# Review of a minibinder against a mycobacterial sigma-70 region 4 domain protein

The starting design is a helical minibinder of 93 residues. It lays its second and fourth helices against a mostly helical site on the target, an RNA polymerase sigma factor 70 region 4 type 2 domain-containing protein from Mycobacteriaceae. Nothing here rests on measurement: every structure and every outcome is computed.

Target sequence: MRSNKVVDVLTGLESINKDIAGLRLDGLSRTELYALIEHLDRVQNQLAALDQRLFGRLLSDPGSSPQQVARRLRISPGEAQRRLGRAAS

Starting design: MSPEELRRAMRGANPGAAIAILAVYVYYAAVEALITFADEGARAAVRVVQRRMRVLRELLRRHRGTGKARALRSALRKLEEFERRLRKYADDD

Binder helix 2 runs along a hydrophobic strip, with Val24, Tyr27, Val31, Leu34 and Phe37 covering the target's Val6, Val9, Leu10, Ile16, Ile20, Leu40, Val43 and Leu47. Helix 4 adds Phe82 and Leu86 around target Val9. At the edges, binder side chains form salt bridges with the target's Lys5, Asp8, Asp19, Arg42 and Arg53.

Each variant makes one replacement in the template, meaning the best design so far, and is compared with it.

## Asn14→Asp

Binder Asn14 sits in a loop and only grazes target Gly27 and Glu32. With Asp here, predicted engagement of the target stays about the same. The new side chain holds no steady contact, suggesting that the position is too peripheral for the added charge to matter. The template keeps Asn14.

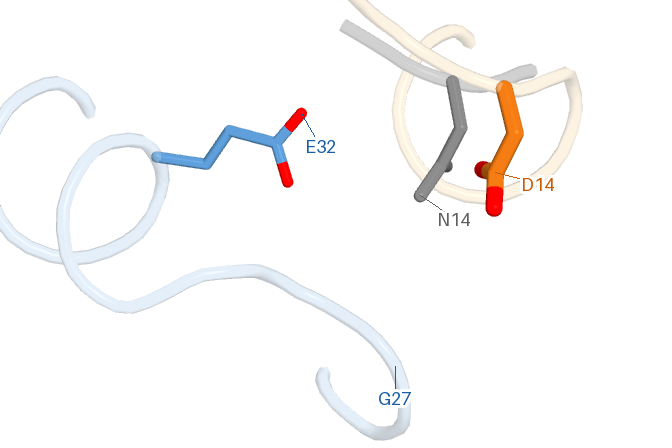
Asn14→Asp near target Gly27 and Glu32, with the old side chain in gray, the new one in orange and target residues in blue. Each close-up shows one of several predicted models, with close polar atoms joined by dashes; a bond that most other predictions lack is treated as absent in the text.

## Gly12→Arg

Gly12, in binder helix 1, lies just within reach of target Glu32. The binding prediction for Arg is essentially unchanged relative to the template. Despite its complementary charge, Arg only brushes that glutamate and forms no salt bridge, which probably explains the lack of benefit. Gly12 stays.

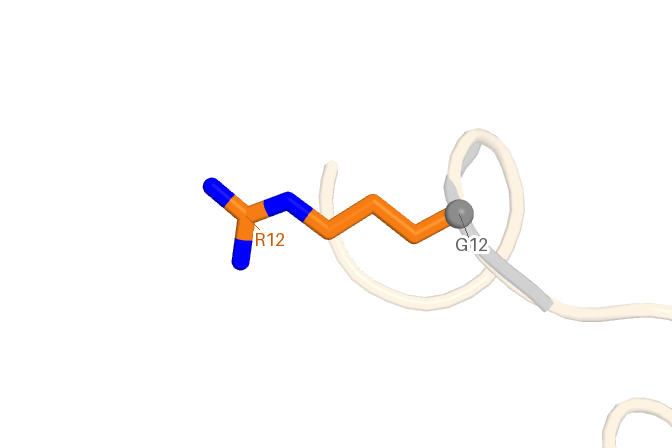
Gly12→Arg, with no target residue close enough to be drawn.

## Ala38→Phe

Ala38, on binder helix 2, has no steady contact with the target. Between the Phe variant and the template, the predicted advantage goes to the variant.

The ring packs against target Val6 and Leu50, while binder Tyr27 gains contact with target Leu40 and binder Val31 with target Val43. The larger side chain likely fills hydrophobic space that a methyl group cannot reach. This variant becomes the template.

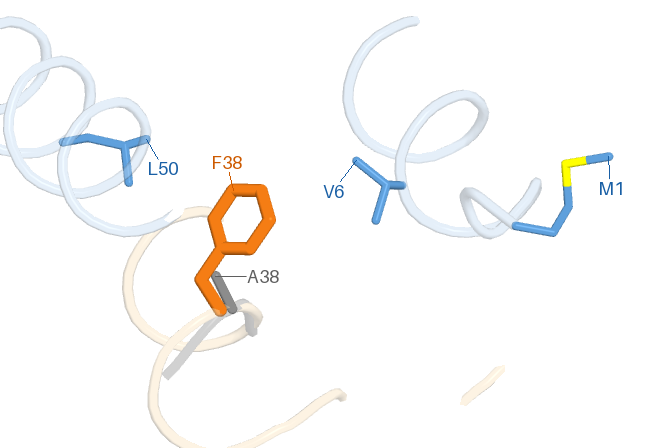
Ala38→Phe with target Met1, Val6 and Leu50.

## Met53→Glu

Met53 belongs to binder helix 3 and makes no lasting target contact. Modelled engagement holds about level when it becomes Glu. The glutamate finds no partner on the target either, as expected of a position outside the interface. The replacement is not carried forward.

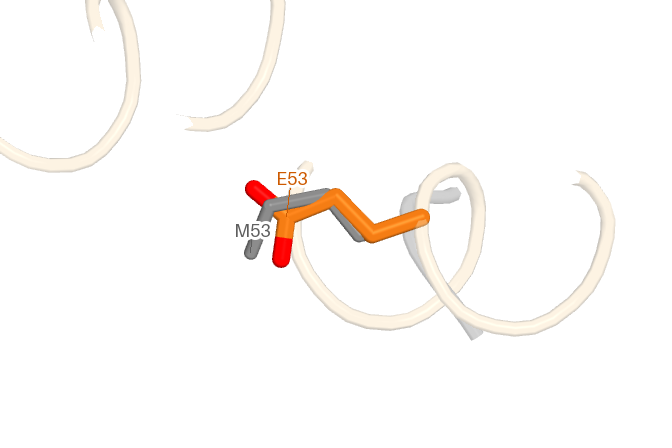
Met53→Glu, with no target residue near enough to show.

## Tyr89→Asp

Tyr89, on binder helix 4, rests against target Lys5 and Asp8 and hydrogen-bonds to the latter. With Asp, predicted binding is weaker than the template's.

The new residue still touches target Lys5, but loses the hydrogen bond and puts a negative charge close to target Asp8. Binder Phe37 also loses contact with target Lys5, and binder Val31 with target Leu13. Charge repulsion and loss of the ring probably both contribute, so this variant cannot separate them. Tyr89 stays.

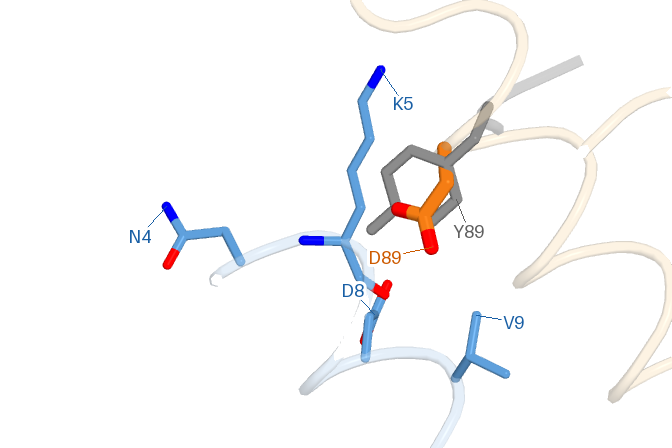
Tyr89→Asp with target Asn4, Lys5, Asp8 and Val9.

## Asp39→Trp

Asp39, on binder helix 2, forms a salt bridge with target Arg53. Set against the Trp variant, the template has the advantage in computed binding.

The indole lies against target Arg53 but cannot pair with it as an acid does. Nearby, binder Ile35 gains contact with target Leu50, while binder Phe38 loses target Val6. The new packing apparently does not repay the lost salt bridge, and the template keeps Asp39.

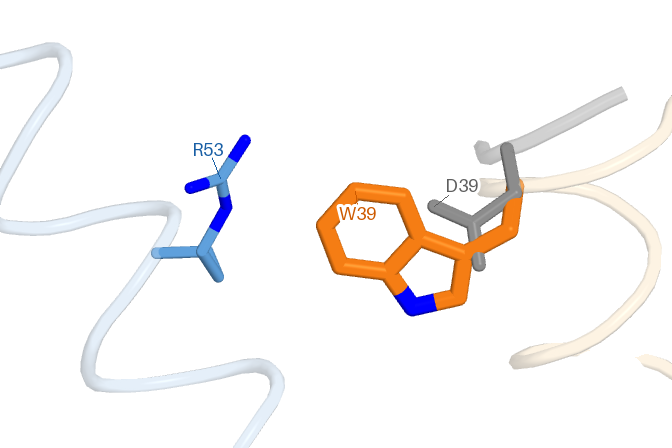
Asp39→Trp beside target Arg53.

## Asp39→Asn

The same binder aspartate, paired with target Arg53, now becomes an amide of nearly identical size. Predicted engagement of the target wanes.

Asn makes a hydrogen bond to the arginine in place of the salt bridge, and binder Val31 loses contact with target Leu13. Since both a bulky and a size-matched neutral residue fall short, the negative charge is likely what matters here. Asp39 is retained.

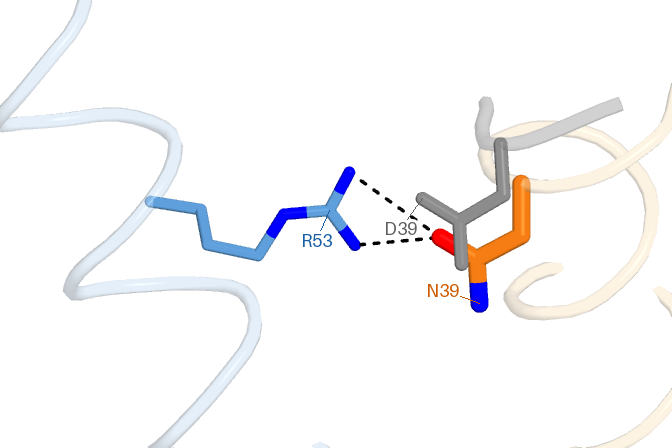
Asp39→Asn beside target Arg53.

## Lys88→Met

Lys88, on binder helix 4, makes a salt bridge with target Asp8. The Met variant is predicted to bind less well than the template.

Met has no steady target contact. Packing is also lost between binder Arg85 and target Asp8 and between binder Lys78 and target Asp19, while binder Phe38 trades target Val6 for Arg53. The missing charge pair is the simplest explanation, and Lys88 stays.

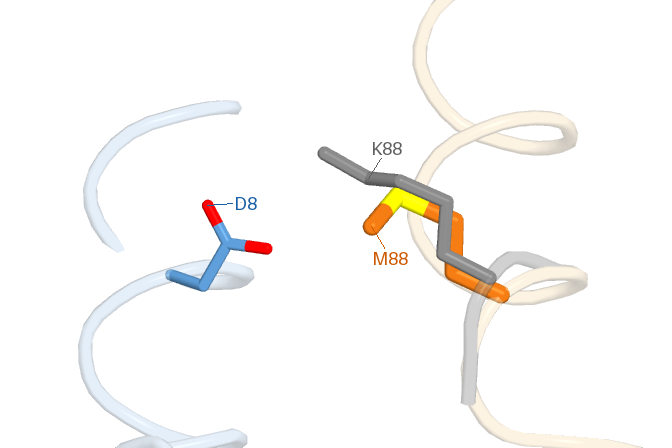
Lys88→Met beside target Asp8.

## Phe38→Leu

The template's Phe38 sits against target Val6 and Leu50. Comparing Leu with Phe, the modelled binding advantage lies with the Leu variant.

Leu touches the same target residues, so the contacts alone do not explain the gain. Both side chains reach a patch that Ala does not, and the branched aliphatic one may simply fit it more comfortably. Leu38 is carried forward.

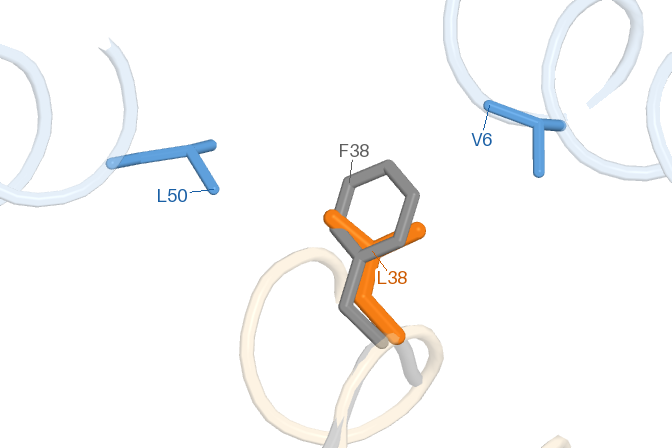
Phe38→Leu with target Val6 and Leu50.

## Leu34→Phe

Leu34, on binder helix 2, contacts target Leu10. Engagement by the Phe variant is expected to remain much as it is.

The ring reaches target Val6, Val9, Leu10, Leu13 and Leu50, and binder Tyr89 picks up target Val9. Leu may already cover this spot well enough that touching more neighbours adds little. The template keeps Leu34.

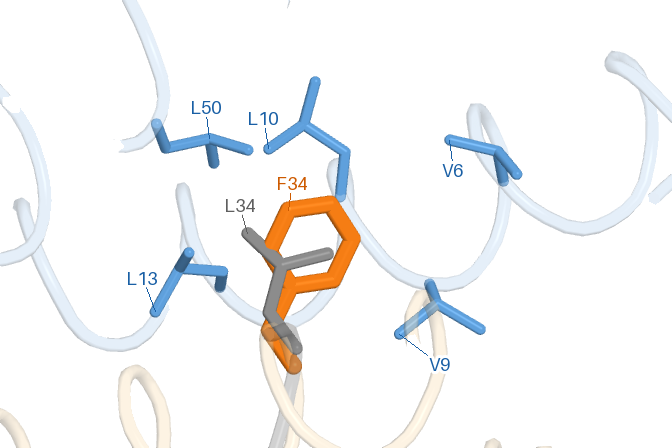
Leu34→Phe among target Val6, Val9, Leu10, Leu13 and Leu50.

## Phe82→Ile

Phe82, on binder helix 4, spans target Val9, Gly12, Leu13 and Ile16. With Ile, computed binding is about the same as the template's.

Ile retains only target Gly12 and Ile16. Other contacts shift both ways: binder Ala30, for example, gains target Leu13 as binder Tyr27 loses it. Such repacking may make up for the smaller side chain. Phe82 remains in the template.

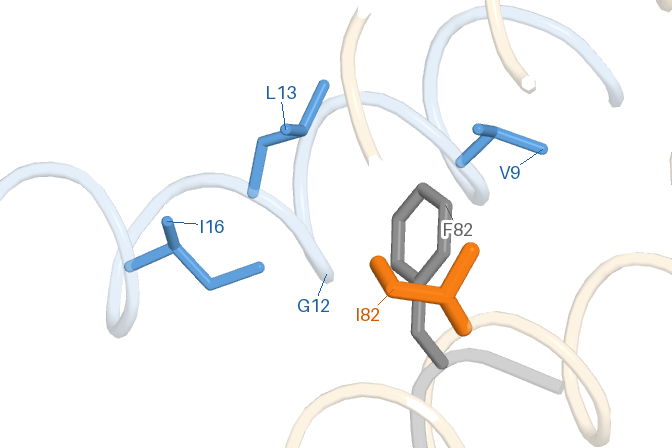
Phe82→Ile with target Val9, Gly12, Leu13 and Ile16.

## Tyr28→Glu

In the template, Tyr28 of binder helix 2 leans on target Val43. The Glu variant comes out ahead in predicted binding.

Glu keeps that contact and also packs against target His39, forming a hydrogen bond with it. Binder Glu5 meanwhile gives up its own hydrogen bond to that histidine and its salt bridge with target Arg42. Holding the histidine from the main interface helix may be worth more than those links from helix 1. The Glu28 variant becomes the template.

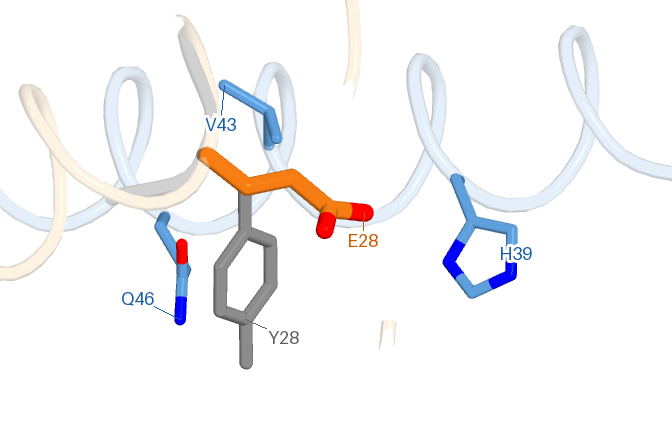
Tyr28→Glu with target His39, Val43 and Gln46.

## Leu34→Phe again

Binder Leu34 still contacts target Leu10 when the replacement is repeated in the current template. Predicted engagement persists essentially unchanged.

Phe again spreads over target Val6, Val9, Leu10, Leu13 and Leu50. Binder Ala30 gains target Ile16, and binder Tyr89 gains target Val9. The same result in two backgrounds suggests that either hydrophobic residue serves. Leu34 stays.

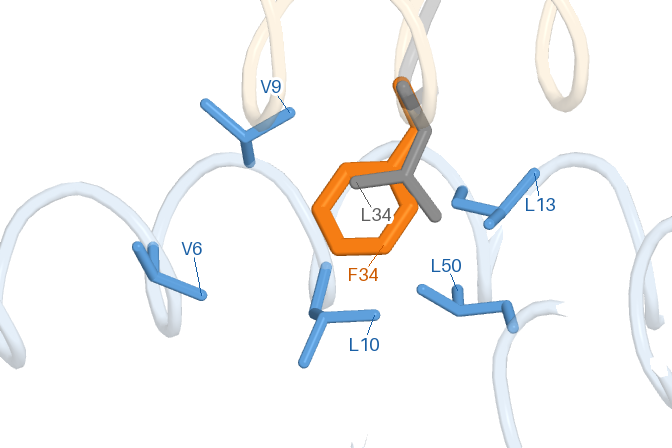
The repeated Leu34→Phe replacement among target Val6, Val9, Leu10, Leu13 and Leu50.

## Ser74→Arg

Ser74, on binder helix 4, has no stable partner on the target. The binding prediction for Arg is level with the template's.

Arg forms a salt bridge with target Asp19 and binder Lys78 gains a hydrogen bond to target Ser15, but binder Phe82 loses target Ile16. Because the template already pairs that aspartate with its Lys78, another positive charge may be redundant. Ser74 is kept.

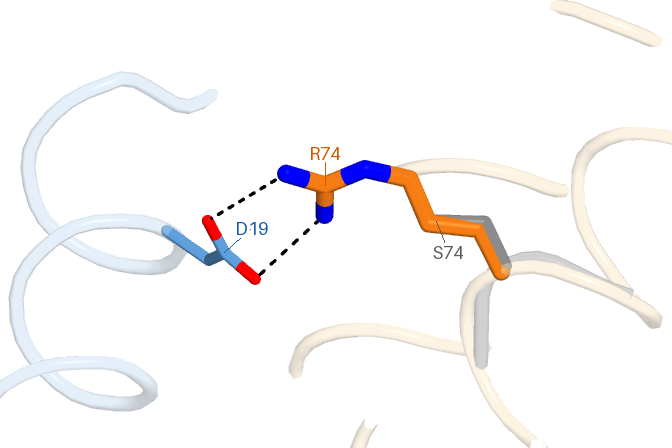
Ser74→Arg beside target Asp19.

## Gly41→Ala

Binder Gly41 lies in the loop after helix 2, without steady target contact. Against the Ala variant, the template holds a large predicted advantage.

The variant cannot be placed on the target with confidence, so its contacts offer no explanation. Glycine permits backbone angles that are unfavorable for alanine, and the turn between helices 2 and 3 may depend on them. Gly41 stays.

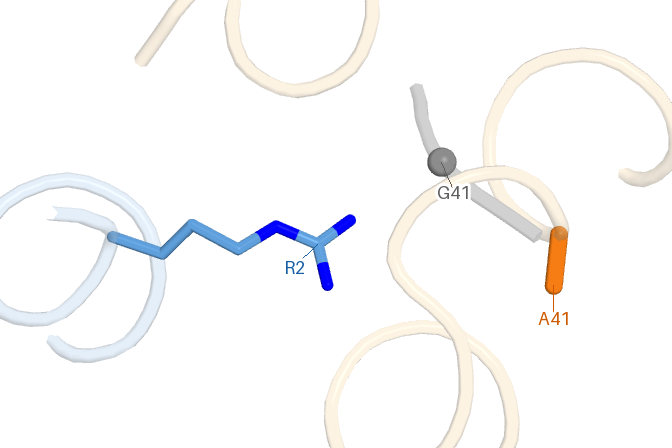
Gly41→Ala near target Arg2, with the variant laid onto the template's pose.

## Ala23→Met

Ala23, on binder helix 2, makes only glancing contact with target Ile20 and Leu23. With Met, modelled engagement is about the same.

Met packs against target Asp19 and Leu23, and binder Tyr27 gains a hydrogen bond to target Asn17, while binder Phe82 loses target Ile16. These changes may offset one another. The replacement is not adopted.

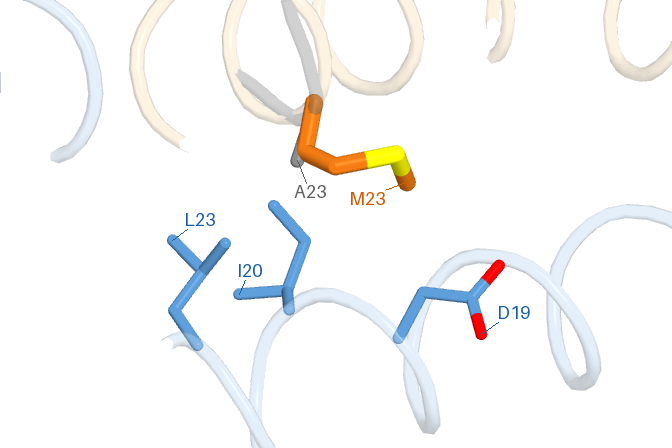
Ala23→Met with target Asp19, Ile20 and Leu23.

## The resulting design

The best design overall carries Tyr28→Glu and Ala38→Leu, the latter by way of Phe. Its predicted binding is far better than the starting design's, and its interface is modelled with confidence.

Final sequence: MSPEELRRAMRGANPGAAIAILAVYVYEAAVEALITFLDEGARAAVRVVQRRMRVLRELLRRHRGTGKARALRSALRKLEEFERRLRKYADDD

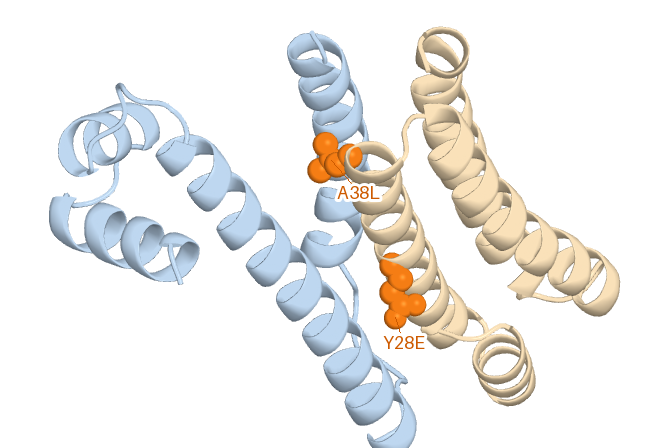
The whole final complex, with the target in pale blue, the binder in pale orange and the side chains that differ from the start, Glu28 and Leu38, as orange spheres.

## What this target wants from a binder

The predictions favor a hydrophobic face on binder helix 2 that extends to target Val6 and Leu50, where Leu at binder position 38 does better than Phe, and Phe better than Ala. Binder Val24, Tyr27, Val31 and Phe37 supply much of the remaining modelled packing, although no variant tests them. Binder position 34 accepts Leu or Phe, and position 82 on helix 4 accepts Phe or Ile.

Around that core, the predictions favor matched polar partners: binder Glu28 for target His39, binder Asp39 for target Arg53, and binder Lys88 and Tyr89 for target Asp8.

They argue against neutralizing binder positions 39 or 88, putting an acid at 89, or disturbing the loop glycine at 41. Extra contacts alone are a poor guide, since the larger side chains tried at binder positions 23, 34 and 74 all touch more of the target without improving predicted binding.